# A nanobody against a bacterial anti-sigma factor antagonist

The target is a bacterial anti-sigma factor antagonist. The site considered here combines helices rich in hydrophobic side chains with neighbouring loops that carry charged and aromatic ones.

Target sequence: MQASILNEAGKAVIKLVGRFDFNTHREFRGSYEPLVSDTSVRSVVVDFSGVDYLDSSALGMLLMLRDKLGGANKEVALTGVRGNVKQVLDIANFGKLFQIS

The binder is a 118-residue nanobody, whose recognition loops are called CDR1, CDR2 and CDR3.

Starting sequence: EVQLVESGGGVVQPGGSLRLSCAASGFTLSDYMMAWYRQAAGIERELIASITGLGFTIYVDSVKGRFTISRDNSENTMYLQMNSLRAEDTGLYYCARIDLGYGYKVYWGQGTLVTVSS

Structure prediction before any mutation:
């Protein structure tokens, strides 16, 4: 998996490409952890449009991201959610935990 | 032959406690995302708690702080400790294995009934 970040005017977009699984936890944490303490960032969007595989480790990492950013009073949303990713997030009922589009 | 057998349901007064068990066979429980769902009359099953293969736990807000999901890998068994039970916790509780990846597949148990009434 590859994670890239675009930060504009207080909104950071983390774009993910590839498989989101256990092997990607360092890249994923590295993408959001600096944003937790960045006072210029008020909202974070995780873009799944490039993701084709999502397992239970990825769900746990998303929950960690939600807890960390929420604790810093930052908004979190998931976007690009379709196909297999949408099915996985729907069965895990993540719509009750995140704003998803 | 994936099998999930729930037990521990029953009738309890508000404020009481119950511990649900889910005995798994045909697979190693810690290799998968495992979950508890509940179904109140007239509504769809809702996920209330889960534990990922790495041991991360997930709770919906309505049970957070009252329910605890855990597992015992040596017994291949998952648990749901339910404390401070309320009338709205009444329902059929299902153990589930959720296979993820390029989509999902859910394996369900039969369910165990929890009734919270005074």
């Amino acid at each position: 998996m590859q994670a890239s970040i675009l930060n504009e005017a207080g909104k950071a977009v983390i774009k993910l490409v590839g498989r989101f699984d256990f092997n990607t936890h360092r890249e994923f944490r590295g993408s959001y952890e600096p944003l937790v303490s960045d006072t210029s960032v008020r909202s974070v969007v995780v873009d799944f449009s490039g993701v084709d595989y999502l397992d239970s480790s990825a769900l746990g990492m998303l929950l960690m991201l939600r807890d960390k950013l929420g604790g810093a009073n930052k908004e979190v949303a998931l976007t690009g959610v379709r196909g297999n990713v949408k099915q996985v997030l729907d069965i895990a009922n993540f719509g009750k935990l995140f704003q998803i589009s | 032959e994936v099998q999930l057998v729930e037990s521990g349901g029953g009738v309890v007064q508000p404020g009481g406690s119950l511990r649900l068990s889910c005995a798994a066979s045909g697979f190693t429980l810690s290799d998968y995302m495992m979950a508890w769902y509940r179904q109140a009359a007239g509504i769809e099953r809702e996920l209330i708690a889960s534990i990922t293969g790495l041991g991360f736990t997930i709770y919906v807000d309505s049970v957070k702080g009252r329910f605890t999901i855990s597992r015992d890998n040596s017994e291949n068994t998952m648990y749901l400790q339910m404390n401070s039970l309320r009338a709205e916790d009444t329902g059929l509780y299902y153990c589930a294995r959720i296979d993820l990846g390029y989509g999902y597949k859910v394996y369900w148990g039969q369910g165990t009934l929890v009734t919270v009434s005074s």

Residues are numbered sequentially along each chain, not by an antibody convention. All structures and binding effects here are computed, not measured. The starting design has no reliably predicted position on the target, and each candidate is made from, and compared with, the best design so far.

## CDR2 and CDR3 along the helices

Q: Binder Thr52, in CDR2, has no contacts we can assign. Does valine in place of Thr52 compromise predicted binding?

A: No, it is a large improvement, and the substitution is carried forward. Val52 rests against target Leu59. Valine has nearly threonine's shape, with a methyl replacing the hydroxyl, so it probably suits this hydrophobic neighbour better.

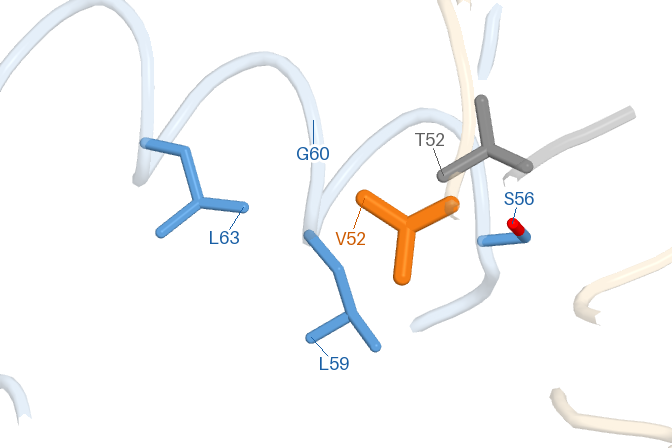
Valine (orange) in place of Thr52 (gray), with target Ser56, Leu59, Gly60 and Leu63 (blue). Here and below, any dashes link polar atoms that lie close in one sampled model; only those that persist from model to model count as bonds in the text.

Q: The backbone of binder Gly53 hydrogen-bonds to target Ser56, while binder Leu100 lies against target Asp55, Ser56, Leu59 and Val88. With glutamine in place of Gly53 and phenylalanine in place of Leu100, is the candidate a stronger or weaker predicted binder?

A: Much weaker. Gln53 hydrogen-bonds to target Ser56 and Ser57, but glycine's backbone bonds are gone. Phe100 adds target Ile91 as binder Ile98 loses it, and binder Val52 shifts from target Leu59 to Leu63. Extra bulk at either position may displace the loops.

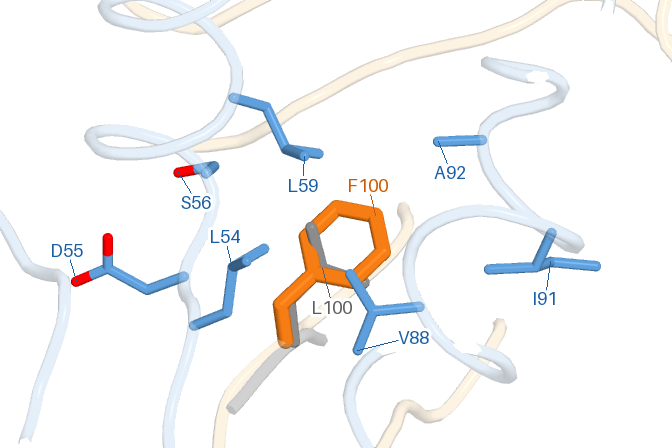
Phenylalanine in place of Leu100, with target Asp55, Ser56, Leu59, Val88 and Ile91.

Q: Binder Gly103 only grazes target Asn84, Gln87 and Val88. With histidine in place of Gly103, would the modelled complex be more or less stable?

A: Far less stable, with no dependable placement of the binder. The loop may need glycine's small size or backbone freedom here.

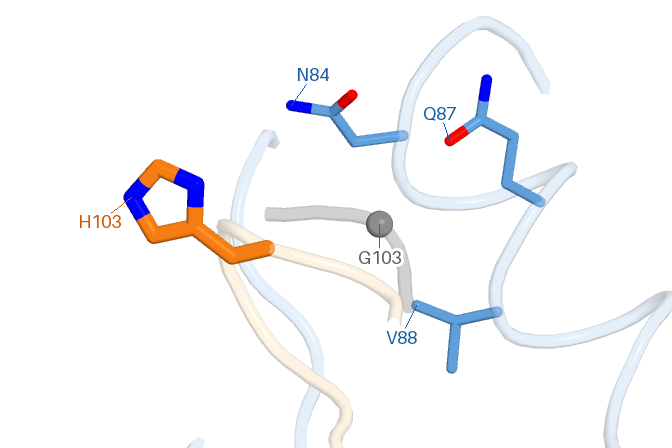
Histidine in place of Gly103, overlaid on the earlier pose beside target Asn84, Gln87 and Val88.

Q: Binder Leu100 touches target Asp55, Ser56, Leu59 and Val88, and binder Gly101 hydrogen-bonds backbone to backbone with target Leu54. Do tyrosine in place of Leu100 and alanine in place of Gly101 compromise predicted binding?

A: Yes, severely, and no convincing arrangement emerges. Either larger side chain could hinder the close approach of the two backbones.

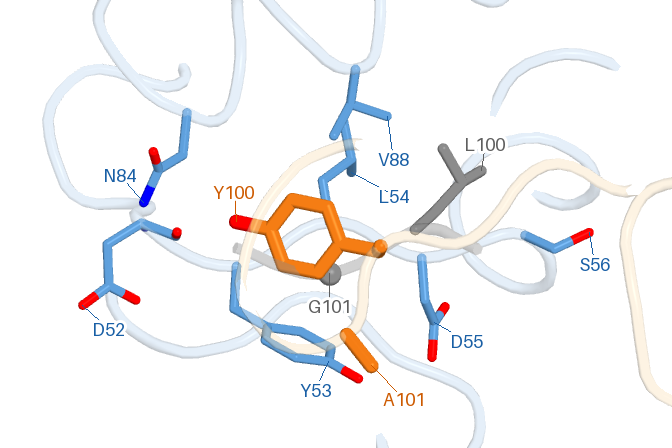
Tyrosine in place of Leu100 and alanine in place of Gly101, overlaid on the earlier pose with target Leu54, Asp55 and Val88.

Q: Binder Tyr32 brushes target Ser56, and binder Gly103 skims target Asn84, Gln87 and Val88. Do serine in place of Tyr32 and isoleucine in place of Gly103 make a stronger or weaker predicted binder?

A: A far weaker one. Ser32 still brushes target Ser56, while Ile103 finds no lasting partner. These small contact changes explain little, though losing glycine may again matter.

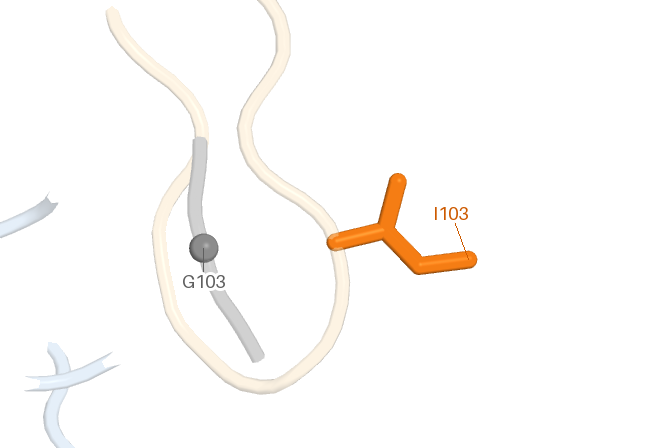
Isoleucine in place of Gly103, with the old binder overlaid on the new pose and no target residue near enough to draw.

## Aromatic side chains in CDR2 and CDR3

Q: Binder Phe56 covers target Gly60, Leu63 and Met64. Would leucine in place of Phe56 make the modelled complex more or less stable?

A: Much less stable, and the binder's position becomes uncertain. Hydrophobicity alone seems insufficient: a flat ring may fit better over the stretch of helix that target Gly60 leaves open.

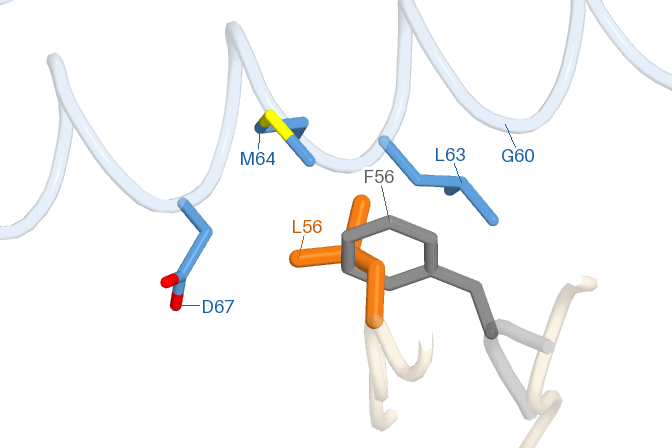
Leucine in place of Phe56, with target Gly60, Leu63, Met64 and Asp67.

Q: Binder Tyr102 hydrogen-bonds to target Arg19 and leans on target Asp52 and Tyr53. Does arginine in place of Tyr102 compromise predicted binding?

A: Yes, greatly, leaving no trustworthy pose. Arginine might seem a partner for target Asp52, but it removes the ring and may be repelled by target Arg19.

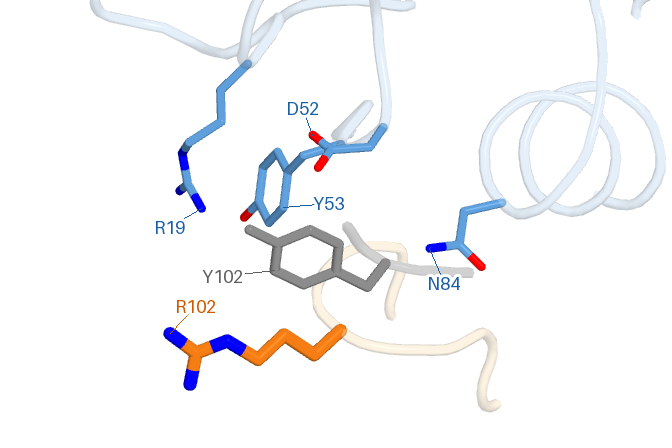
Arginine in place of Tyr102, overlaid on the earlier pose with target Arg19, Asp52 and Tyr53.

Q: Binder Met33 touches target Ala92, and binder Tyr102 meets target Arg19, Asp52 and Tyr53. With leucine in place of Met33 and arginine in place of Tyr102, is predicted binding stronger or weaker?

A: Far weaker, again without a settled arrangement. The arginine is damaging by itself, so we learn little about leucine.

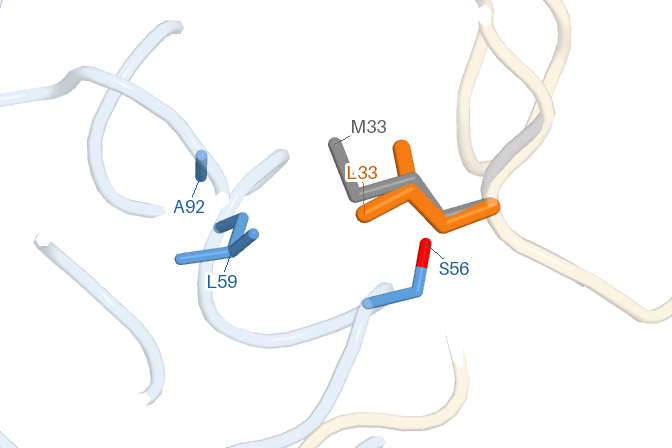
Leucine in place of Met33, overlaid on the earlier pose with target Ser56, Leu59 and Ala92.

Q: Binder Val52 contacts target Leu59, while binder Leu54 just reaches target Gly60, Met61 and Met64. With leucine in place of Val52 and tyrosine in place of Leu54, would the modelled complex be more or less stable?

A: More stable, and both substitutions enter the best design so far. Leu52 touches target Leu59 and Phe94, and Tyr54 spreads across target Phe22, Ser57, Gly60, Met61 and Met64. The ring plausibly fills space that leucine leaves empty, although either substitution could supply the gain.

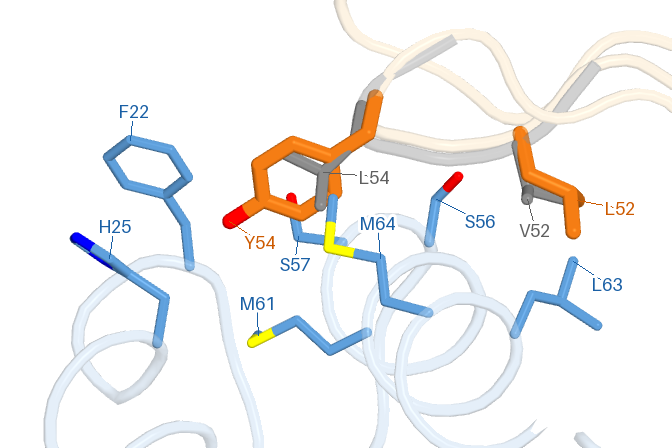
Tyrosine in place of Leu54 and leucine in place of Val52, with target Phe22, Ser57, Met61, Leu63 and Met64.

## The backbone contacts and their neighbours

Q: Binder Gly101 bonds to the backbone of target Leu54, and binder Gly103 lightly meets target Asn84, Gln87 and Val88. Do methionine in place of Gly101 and threonine in place of Gly103 compromise predicted binding?

A: Yes, badly, and the binder cannot be placed with confidence. Added side chains may crowd the target or alter the bend of CDR3.

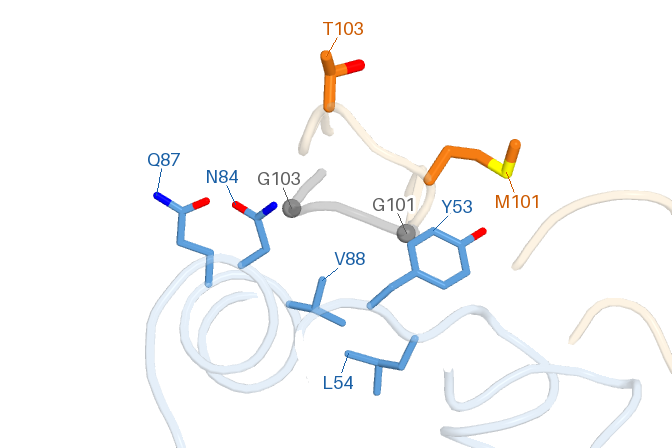
Methionine in place of Gly101 and threonine in place of Gly103, with target Tyr53, Leu54, Asn84 and Val88.

Q: Binder Leu52 contacts target Leu59 and Phe94, and binder Phe56 covers target Gly60, Leu63 and Met64. Do threonine in place of Leu52 and aspartate in place of Phe56 give a stronger or weaker predicted binder?

A: A much weaker one. Thr52 sits against target Ser56, Asp56 hardly reaches target Gly60, and binder Gly53 loses its hydrogen bonds. Binder Met33 moves from target Ala92 to Ser56 and Leu59, while binder Tyr37 gains a hydrogen bond to the backbone of target Ile91. Polar side chains probably suit this hydrophobic patch poorly.

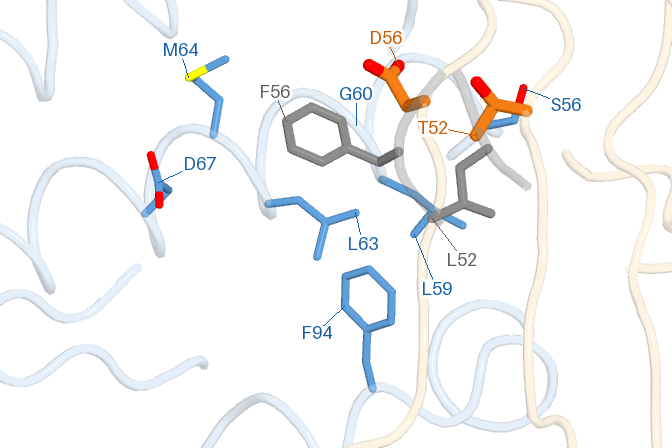
Threonine in place of Leu52 and aspartate in place of Phe56, with target Ser56, Leu59, Gly60, Leu63 and Phe94.

Q: Binder Met33 touches target Ala92, and binder Gly53 bonds through its backbone to target Ser56. Would threonine in place of Met33 and aspartate in place of Gly53 leave the modelled complex more or less stable?

A: Far less stable, with no clear binding geometry. Aspartate may obstruct the backbone contact, or threonine may fall short of target Ala92.

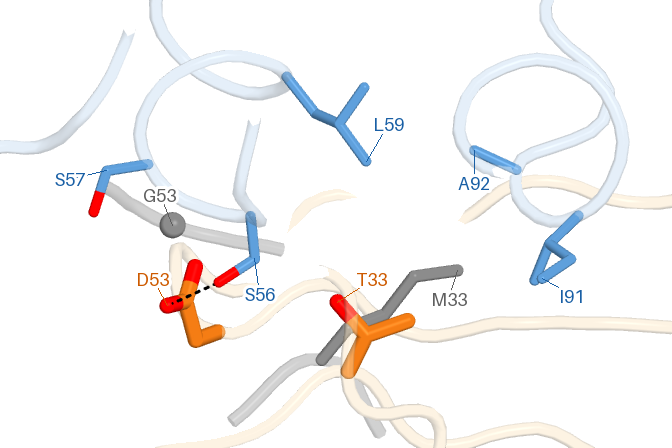
Aspartate in place of Gly53 and threonine in place of Met33, with target Ser56, Ser57 and Ala92.

Q: Binder Met33 meets target Ala92, and binder Gly101 pairs with the backbone of target Leu54. Do histidine in place of Met33 and valine in place of Gly101 compromise predicted binding?

A: Yes, heavily, and no reliable pose remains. This fits a need for glycine at position 101, though histidine could also be responsible.

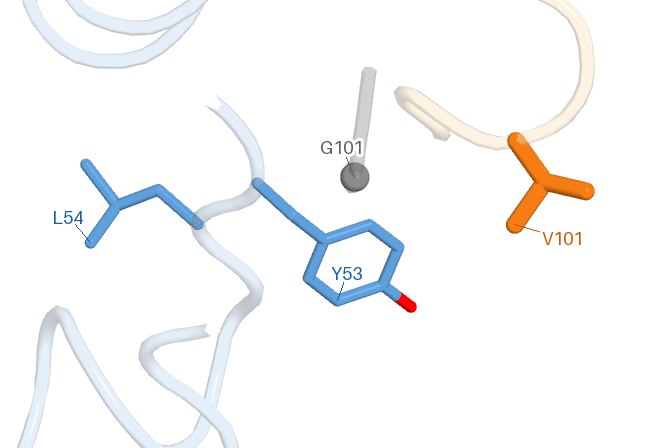
Valine in place of Gly101, overlaid on the earlier pose with target Tyr53 and Leu54.

## Ring contacts across the site

Q: Binder Tyr104 lies along target Gln87 and Ile91. With asparagine in place of Tyr104, is the candidate a stronger or weaker predicted binder?

A: Much weaker, and its placement is unresolved. A short, polar amide probably cannot cover target Ile91 as the ring does.

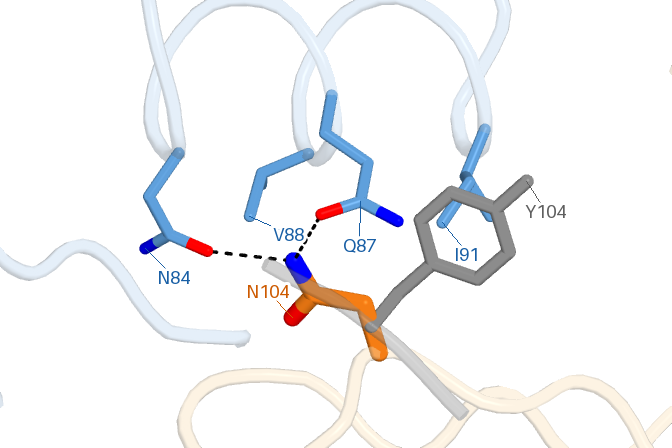
Asparagine in place of Tyr104, with target Asn84, Gln87, Val88 and Ile91.

Q: In the best design so far, binder Tyr102 rests on target Asp52 and Tyr53. Would asparagine in place of Tyr102 make the modelled complex more or less stable?

A: Far less stable, with no well-defined fit. Neutral asparagine and charged arginine both fare poorly, suggesting that losing the ring matters regardless of charge.

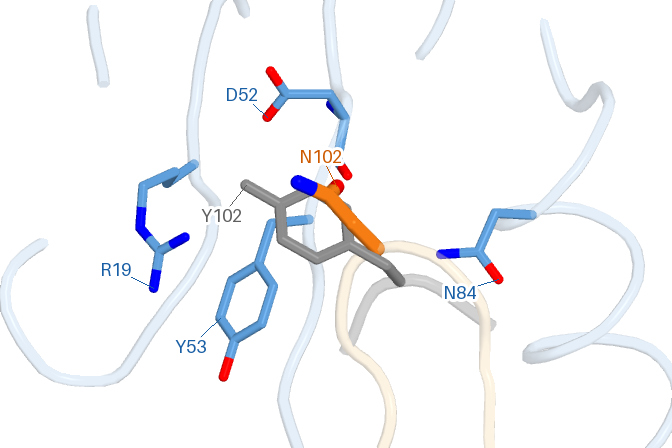
Asparagine in place of Tyr102, with target Arg19, Asp52, Tyr53 and Asn84.

Q: Binder Tyr54 spans target Phe22, Ser57, Gly60, Met61 and Met64. Does glutamate in place of Tyr54 compromise predicted binding?

A: Yes, it does. Glu54 makes no persistent contact, binder Gly53 loses its bonds to target Ser56, and binder Leu52 trades target Phe94 for Leu63. A carboxylate likely prefers water to this largely nonpolar surface, loosening the surrounding loop.

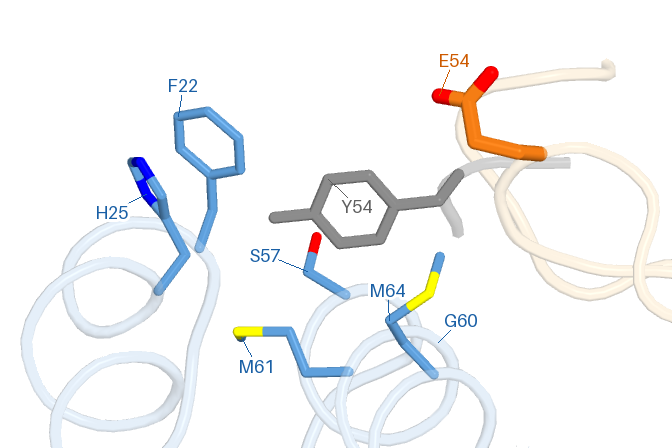
Glutamate in place of Tyr54, with target Phe22, His25, Met61 and Met64.

Q: Binder Leu52 touches target Leu59 and Phe94, and binder Phe56 lies over target Gly60, Leu63 and Met64. With valine in place of Leu52 and tyrosine in place of Phe56, is predicted binding stronger or weaker?

A: Stronger, and both substitutions are kept. Val52 retains target Leu59 but gives up Phe94, while Tyr56 has the same partners as phenylalanine. The contacts do not explain the gain, and neither substitution can be credited alone.

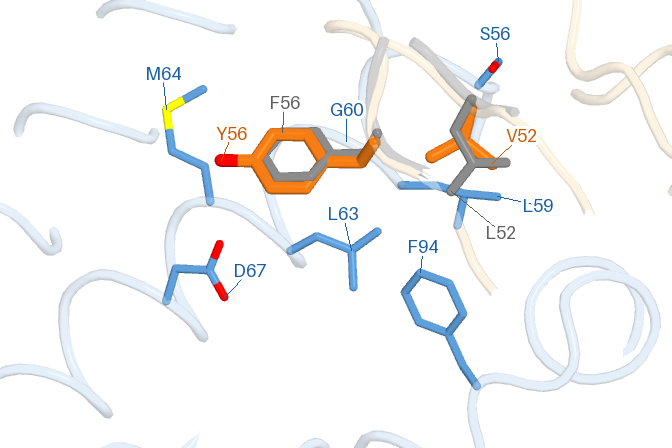
Tyrosine in place of Phe56 and valine in place of Leu52, with target Leu59, Gly60, Leu63, Met64 and Phe94.

Q: Binder Tyr102 leans on target Asp52 and Tyr53, and binder Gly103 grazes target Asn84, Gln87 and Val88. With threonine in place of Tyr102 and histidine in place of Gly103, would the modelled complex be more or less stable?

A: Much less stable. Thr102 only brushes target Tyr53, and His103 has no consistent partner. Binder Leu100 loses target Ser56, and binder Gly101 loses its bond to target Leu54, suggesting that the disturbance spreads along CDR3.

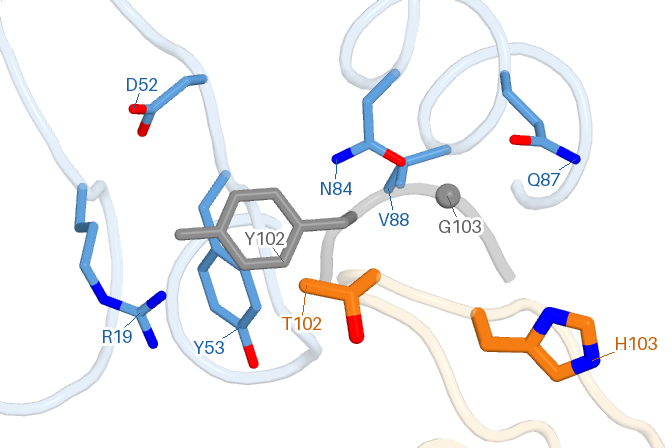
Threonine in place of Tyr102 and histidine in place of Gly103, with target Asp52, Tyr53, Asn84 and Gln87.

## The whole interface

The best design overall has valine in place of Thr52, tyrosine in place of Leu54 and tyrosine in place of Phe56. It is predicted to bind far better than the start, with a confidently modelled interface.

Final sequence: EVQLVESGGGVVQPGGSLRLSCAASGFTLSDYMMAWYRQAAGIERELIASIVGYGYTIYVDSVKGRFTISRDNSENTMYLQMNSLRAEDTGLYYCARIDLGYGYKVYWGQGTLVTVSS

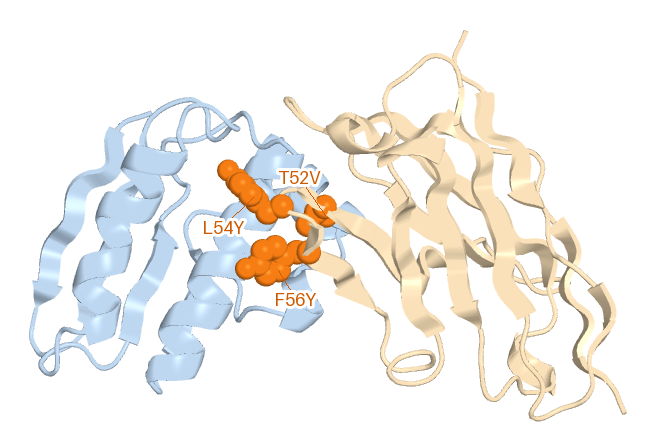
The final complex, with the target pale blue, the binder pale orange and side chains that differ from the start as orange spheres.

In CDR2, the predictions favor hydrophobic and aromatic cover for the target's helical face. Binder position 52 suits valine or leucine against target Leu59. Position 54 suits tyrosine, which in the final design hydrogen-bonds to target His25 and also contacts Ser57, Gly60, Met61 and Met64. Position 56 suits an aromatic ring over target Gly60, Leu63 and Met64.

In CDR3, they favor keeping Leu100 against target Leu59 and Val88, Tyr102 against target Asp52 and Tyr53, and Tyr104 against target Gln87 and Ile91. Further hydrophobic contact comes from binder Met33 and Leu47 on target Ala92, binder Ile58 on target Leu63, Phe94 and Leu97, and binder Ile98 on target Ile91.

They also favor glycine at binder positions 53 and 101, where the backbone bonds to target Ser56 and Leu54 respectively, and at position 103. The evidence for positions 33, 53, 100 and 101 is less direct, since each changes only alongside another. On these predictions, avoid adding bulk at the glycines, putting small polar or charged side chains on the hydrophobic patch, and trading the interface's rings for nonaromatic side chains.